# Nanobody variants against a Chloroflexota stress protein

The target is the general stress protein 17M-like domain-containing protein from Chloroflexota.

Target sequence: MAINAQQTVVGVFNDRALADAAVEELQNAGFSSDQIYYSGPGENPHTDFWQGIKRFFTHDRATAHDELTKDLKDFGLSDDEIRRYDEQYHLGRTIVAVKAPARREGALAILLANGAHN

Starting nanobody, numbered sequentially: QVQLVESGGGMVQPGGSLRLSCAASGFTVSSYNMSWVRRAPGKGPEWVSTIWPDGGRKYYADSVKGRFTISRDNAKNTLYLQMNSLKPEDTALYYCARLNKGSDPEDYRTHWGQGTQVTVSS

In silico complex, binder last:
């Protein structure tokens, strides 16, 4: 059972540029890279700013996907939610998830205002 | 102090048009990512559109693409949303929002106006 089922917020973005801006705002707002998960079309940027951000949906659905999915389940995402976000990812959308145990509404506001939908 | 005041809402028949305004004070609209977000009766908030400072790049939710246009008037420090071909599902309380670039956790709750009501019905 996850420690707190309401600790993780997820945003789905139609435009990668909006998701990238949301991730930048999250990091500037003090969310650490190990709190942020990002899965979008193509590869994650290979800059220091993005270092440590985990990817949980990939074109290669091997072992990395399963381990990160388990991590998100432990923080409250249901199997149905993960399947739904996986479907959105394969439709070409970008998924950003934030583990925010004390700052859930702050993370949600950043995602929403940058263009996330659920 | 940051303030956002929306106006221009009202009742309109399907197919009609409205232009929403968001008058900003306490900051320069052109220096921030600015968004429109709406809340329909009985639903959670839904992002509508964002305009960036960088070249004025504009982004839209799929549900409004081709019908809505976000813009700003820097001289009036005002954000706009032109809404054409309105549908009943566009009925909502419309808010403008300033995205926060600061590092203060207490400022991450995006500055919002009070909203302006748009009602599309026959």
């Amino acid at each position: 059972m996850a420690i707190n089922a309401q600790q993780t917020v997820v945003g789905v973005f139609n435009d990668r540029a909006l998701a990238d801006a949301a991730v930048e705002e999250l990091q500037n707002a003090g969310f650490s890279s190990d709190q942020i998960y990002y899965s979008g079309p193509g590869e994650n940027p290979h800059t220091d700013f993005w270092q440590g951000i985990k990817r949980f949906f990939t074109h290669d659905r091997a072992t990395a996907h399963d381990e990160l999915t388990k991590d998100l389940k432990d923080f409250g995402l249901s199997d149905d939610e993960i399947r739904r976000y996986d479907e959105q990812y394969h439709l070409g959308r970008t998924i950003v998830a934030v583990k925010a145990p004390a700052r859930r509404e702050g993370a949600l506001a950043i995602l929403l205002a940058n263009g996330a939908h659920n | 102090q940051v303030q956002l005041v929306e106006s221009g809402g009202g009742m309109v028949q399907p197919g009609g048009s409205l232009r929403l305004s968001c008058a900003a004070s306490g900051f320069t609209v052109s220096s921030y990512n600015m968004s429109w977000v709406r809340r329909a009766p009985g639903k959670g908030p839904e992002w509508v559109s964002t305009i960036w400072p960088d070249g004025g790049r504009k982004y839209y939710a799929d549900s409004v693409k081709g019908r809505f246009t976000i813009s700003r008037d820097n001289a009036k420090n005002t954000l706009y949303l032109q809404m054409n071909s309105l549908k009943p599902e566009d009925t909502a309380l419309y808010y403008c929002a300033r995205l926060n670039k600061g590092s203060d956790p207490e400022d991450y709750r995006t500055h919002w106006g009070q909203g302006t009501q748009v009602t599309v019905s026959s």

All structures and binding outcomes here are predictions computed from a model of the interface, not measurements.

## Trial 1

With Y108→H and R109→H in place in CDR3, predicted binding stayed about level, and the starting design remained the current lead. Y108 had rested against target A29, R103 and I110, whereas H108 only grazed N28 and A29. Neither residue at 109 made steady contact. Gains elsewhere, including a backbone hydrogen bond from binder G102 to target N28, may have offset the lost packing.

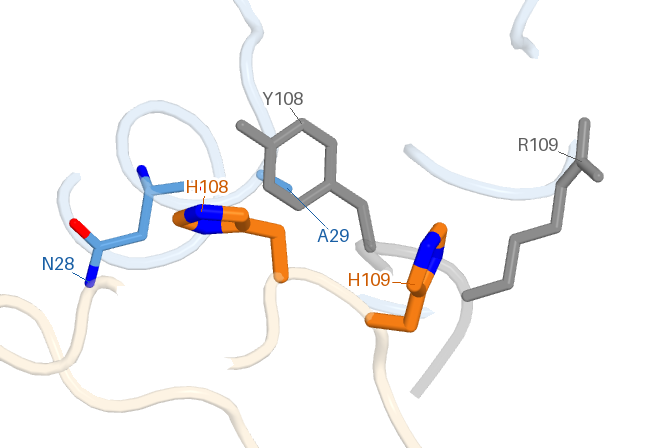
Y108→H and R109→H near target N28 and A29, with old side chains gray, new ones orange and target residues blue. The close-ups each come from a single predicted structure, whose polar contacts are dashed; the description keeps to bonds found in a majority of the models.

## Trial 2

Engineered into the current lead, Y108→L loosened predicted binding. Leucine only brushed target A29 and R103 and lost I110, suggesting that this patch prefers a broad ring to a branched aliphatic side chain.

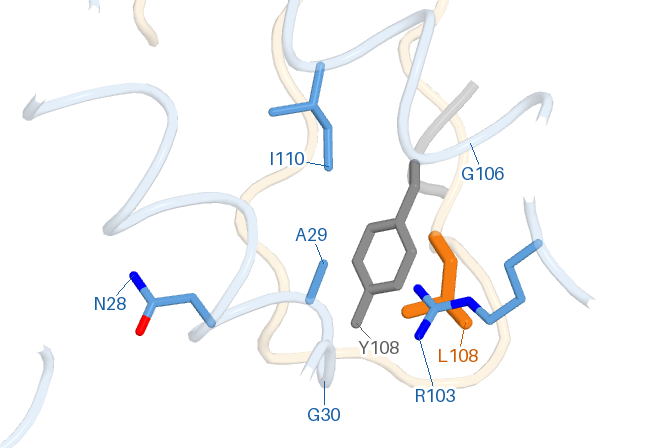
Y108→L near target A29, R103 and I110.

## Trial 3

Upon W52→M and Y59→M in CDR2, together with Y108→W, the complex was predicted to form less readily. The two CDR2 rings had covered target D15, A17, L18 and A21, which flexible methionines may do poorly. The variant could not be placed reliably, however, and no single replacement could be blamed.

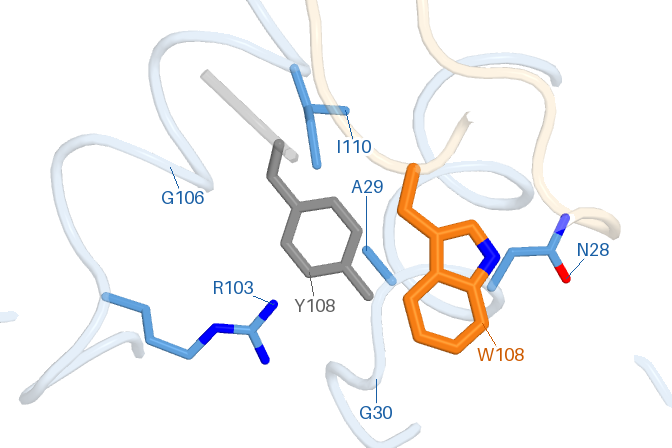
Y108→W, overlaid on the earlier pose, near target A29, R103 and I110.

## Trial 4

With Y59→F in CDR2 and G102→T and P105→Q in CDR3, predicted binding rose, and this variant became the current lead. F59 kept tyrosine's contacts with target D15, A17 and L18, so the hydroxyl appeared dispensable. T102 just reached target N28, and Q105 gave up proline's faint contact with target R103.

Binder R57 gained a salt bridge to target D15, while W52 and Y108 lost packing against target A21 and A29, respectively. The new charge pair may explain the gain, but no replacement was tested alone.

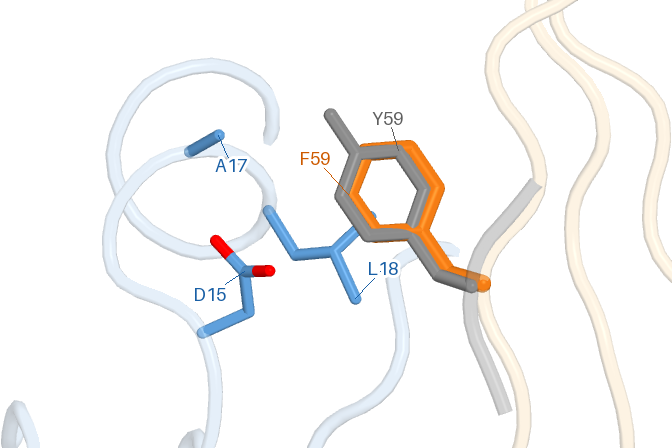
Y59→F near target D15, A17 and L18.

## Trial 5

Introduced into the current lead, S35→V in CDR1 with T102→Q and S103→N in CDR3 weakened predicted binding. Serine had hydrogen-bonded to the backbone of target A113; valine, having no hydroxyl, could only lean against that residue. Binder L99 also lost its packing with target N114. These losses probably outweighed the closer approach of Q102 and N103 to target N28.

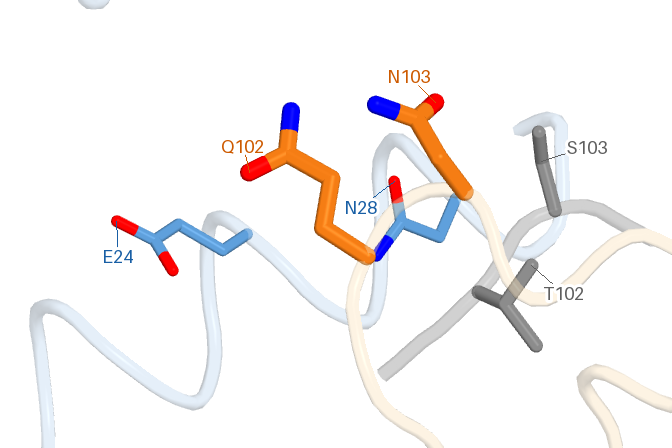
T102→Q and S103→N near target E24 and N28, with the old binder overlaid on the new pose.

## Trial 6

Upon W52→L and S103→G, the modelled complex formed far less readily. Tryptophan had covered A17 and L18 on a target helix, but the smaller leucine scarcely reached L18, and G103 only skimmed target N28. Binder R57 lost its salt bridge to target D15, and binder N100 its backbone hydrogen bond to target E25. The large ring may therefore help seat the wider interface.

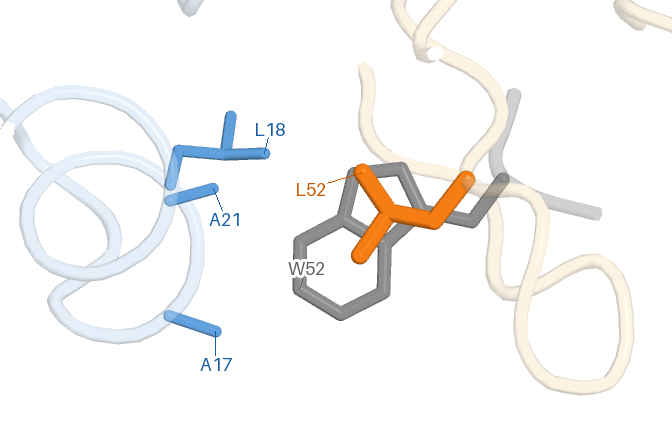
W52→L near target A17, L18 and A21.

## Trial 7

With W52→T and R57→M in CDR2 and L99→R in CDR3, predicted binding fell sharply. The replacements removed the ring over target A17 and L18, the charge paired with D15, and the leucine against E25, A113 and N114. No dependable pose emerged to show which mattered most.

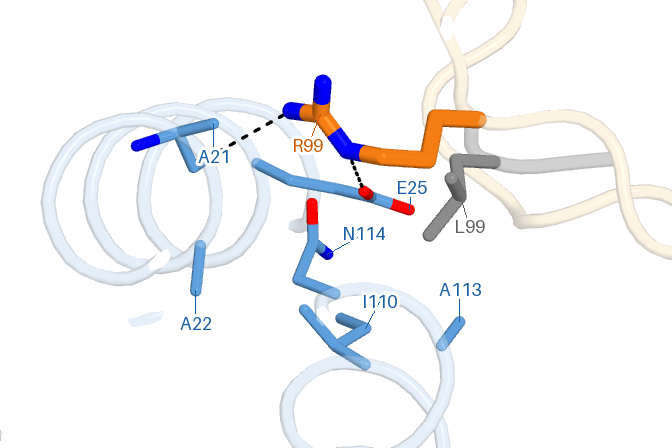
L99→R near target E25, A113 and N114.

## Trial 8

Built into the current lead, S35→T, F59→L and N100→H, one in each CDR, greatly loosened predicted binding. The original residues had supplied hydrogen bonds to target A113 and E25 and a ring against D15, A17 and L18. Leucine may have covered that patch less well, but the new contacts were too uncertain to tell.

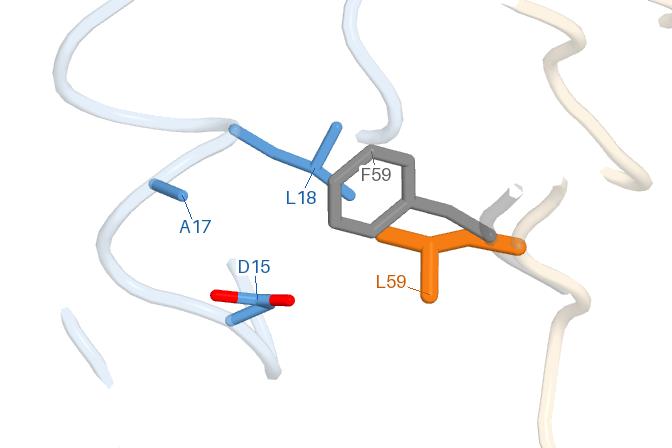
F59→L near target D15, A17 and L18.

## Trial 9

Upon T102→G and Y108→W in CDR3, the complex was predicted to form more readily, and both replacements were carried forward. The restored glycine grazed target N28 just as threonine had. Y108 had by now only lightly touched target A29 and R103, whereas W108 settled against A29. The larger ring plausibly reached this small hydrophobic side chain better, though glycine's flexibility may also have helped.

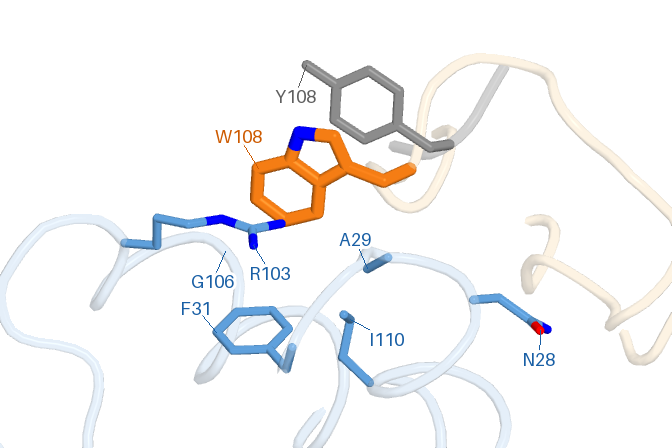
Y108→W near target A29, R103, G106 and I110.

## Trial 10

With F59→H in CDR2 and K101→D and G102→A in CDR3, predicted binding dropped steeply, leaving no trustworthy pose. K101 and G102 had only skirted target N28, while F59 had lain against D15, A17 and L18. A more polar ring may suit that partly hydrophobic patch poorly, although the charge reversal or the loss of glycine could also have been responsible.

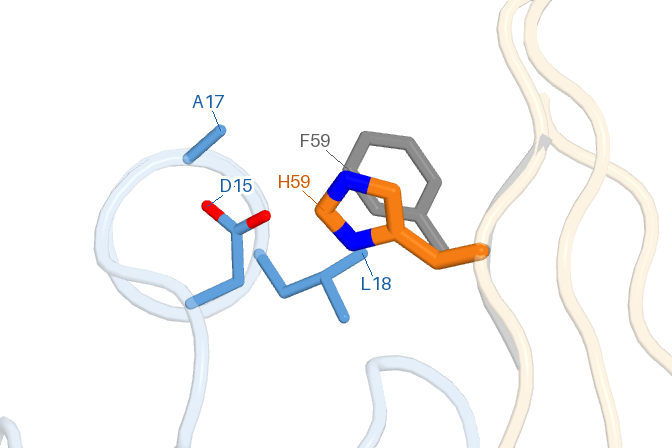
F59→H, overlaid on the earlier pose, near target D15, A17 and L18.

## Trial 11

Engineered into the current lead, F59→Y and N100→D severely weakened predicted binding. The variant's placement was uncertain, but tyrosine had fitted against target D15, A17 and L18 in the starting design, which casts more suspicion on aspartate. N100 had both packed against target E25 and hydrogen-bonded to it through the backbone, so a negative charge there might repel the glutamate.

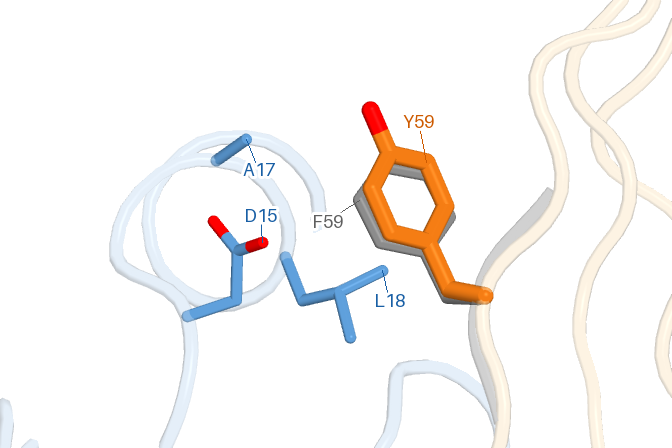
F59→Y, overlaid on the earlier pose, near target D15, A17 and L18.

## Trial 12

Upon S35→V, F59→V and L99→I, the modelled complex formed much less readily and had no reliable arrangement. The binder lost its hydroxyl for target A113 and its ring beside D15, A17 and L18, while the side chain against A113 and N114 changed shape. All three new residues were hydrophobic, suggesting that hydrophobicity alone could not stand in for shape and hydrogen bonding.

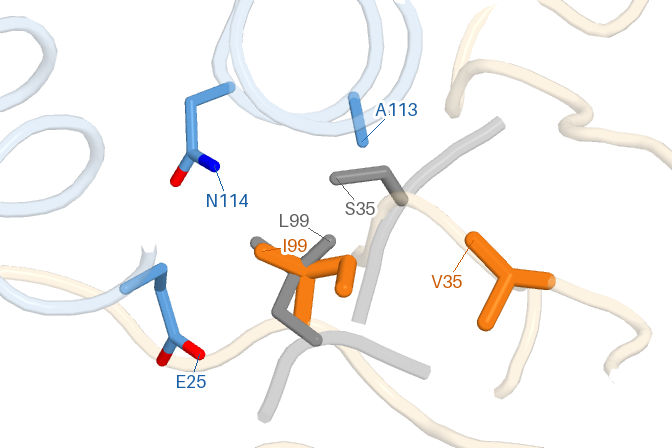
L99→I and S35→V near target E25, A113 and N114.

## Trial 13

With N33→I and S35→I in place in CDR1, predicted binding fell a long way. N33 had hardly touched target A21, so losing serine's hydrogen bond to target A113, or crowding that site, seemed the likelier cause. The new pose was too uncertain to confirm this.

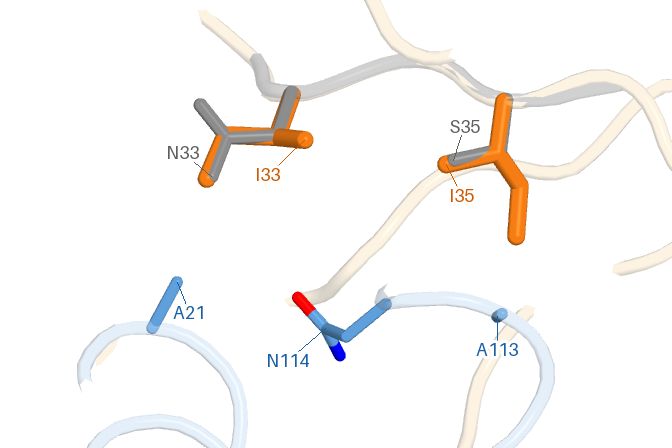
N33→I and S35→I, overlaid on the earlier pose, near target A21, A113 and N114.

## Trial 14

Introduced alone into CDR1, N33→R tightened predicted binding, and the variant became the current lead. Where asparagine had merely brushed target A21, arginine formed a salt bridge with E25 and a hydrogen bond with N114. Its reach and positive charge apparently more than repaid two losses: binder T50's packing against target L18, and binder T110's hydrogen bond to target E25.

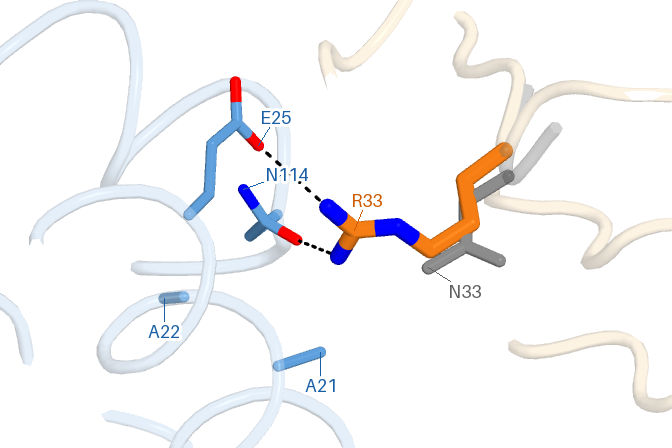
N33→R near target A21, E25 and N114.

## Trial 15

Upon W52→S in CDR2, the complex was predicted to form far less readily. Tryptophan had covered target A17 and L18, but serine made no lasting contact. Binder R33 lost its salt bridge to target E25, and F59 and W108 lost packing against target A17 and R103, respectively, although binder T110 regained its bond to E25. This lone replacement isolated the importance of W52, whose bulk seemed to support distant contacts too.

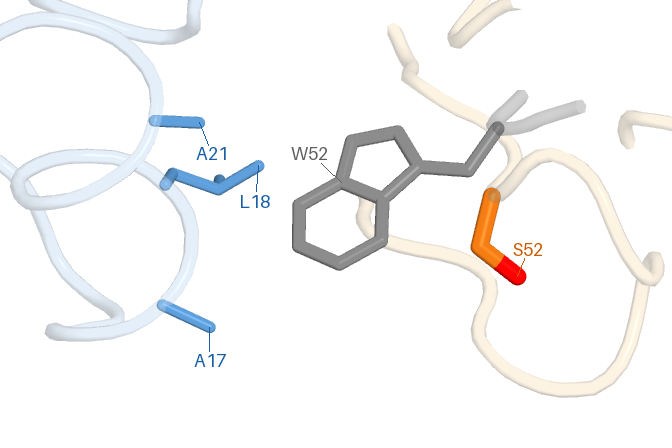
W52→S near target A17, L18 and A21.

## Trial 16

With R33→N, W52→L and F59→Y in place, predicted binding declined sharply. N33 gave up arginine's bonds to target E25 and N114, L52 made no steady contact, and Y59 kept target D15 and L18 but not A17. Binder D62 also lost its hydrogen bond to target N14, and W108 its packing against target R103 and G106. Losing both arginine and tryptophan, each favored in a single replacement trial, probably explained much of the decline.

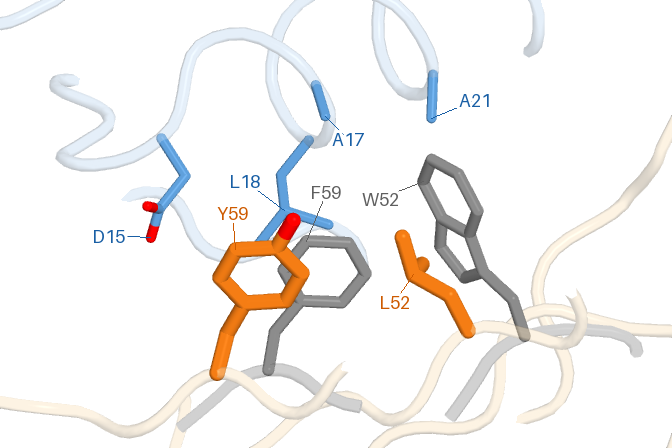
F59→Y and W52→L near target D15, A17, L18 and A21.

## Trial 17

Built into the current lead, S35→I, N100→P and G102→Y greatly loosened predicted binding. Isoleucine lacks serine's hydroxyl for target A113, proline has no backbone NH to offer target E25, and tyrosine added bulk where glycine had skimmed target N28. Without a credible pose, each remained only a possible cause.

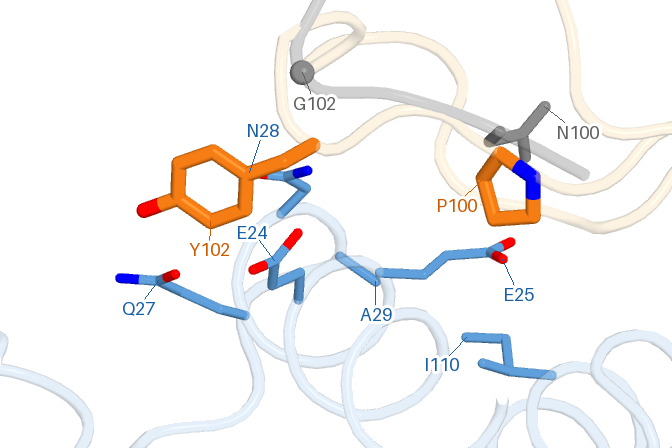
N100→P and G102→Y, overlaid on the earlier pose, near target E25 and N28.

## What this target wants from a binder

The best design came from trial 14. It carried N33→R, Y59→F, P105→Q and Y108→W, had a confidently modelled interface, and was predicted to bind far better than the start.

Final sequence: QVQLVESGGGMVQPGGSLRLSCAASGFTVSSYRMSWVRRAPGKGPEWVSTIWPDGGRKFYADSVKGRFTISRDNAKNTLYLQMNSLKPEDTALYYCARLNKGSDQEDWRTHWGQGTQVTVSS

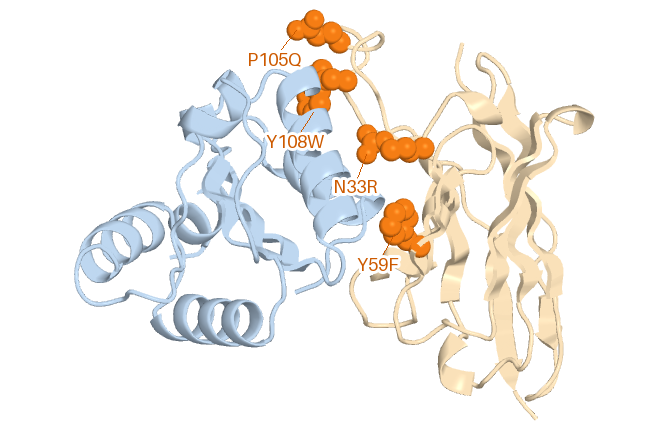
The final complex, with the target pale blue, the binder pale orange and side chains that differ from the start as orange spheres.

The predictions favor aromatic rings over the target's small hydrophobic patches: binder W52 and F59 against target A17 and L18, and binder W108 against target A29, R103, G106 and I110. Binder L99 covers target A113 and N114, while framework V37, P45, W47 and W112 add packing across target L18, L112, A113 and G115.

They also favor long, positive side chains opposite the target's acids, with binder R33 meeting E25 and binder R57 meeting D15. Hydrogen bonds complete the interface, from binder S35, D62 and the N100 backbone to target A113, N14 and E25, respectively.

The clearest things to avoid are a small residue at binder position 52 and leucine at 108. The predictions also disfavor branched residues at 35, aliphatic residues or histidine at 59, and replacing L99 or N100, although those changes were tried only in combination.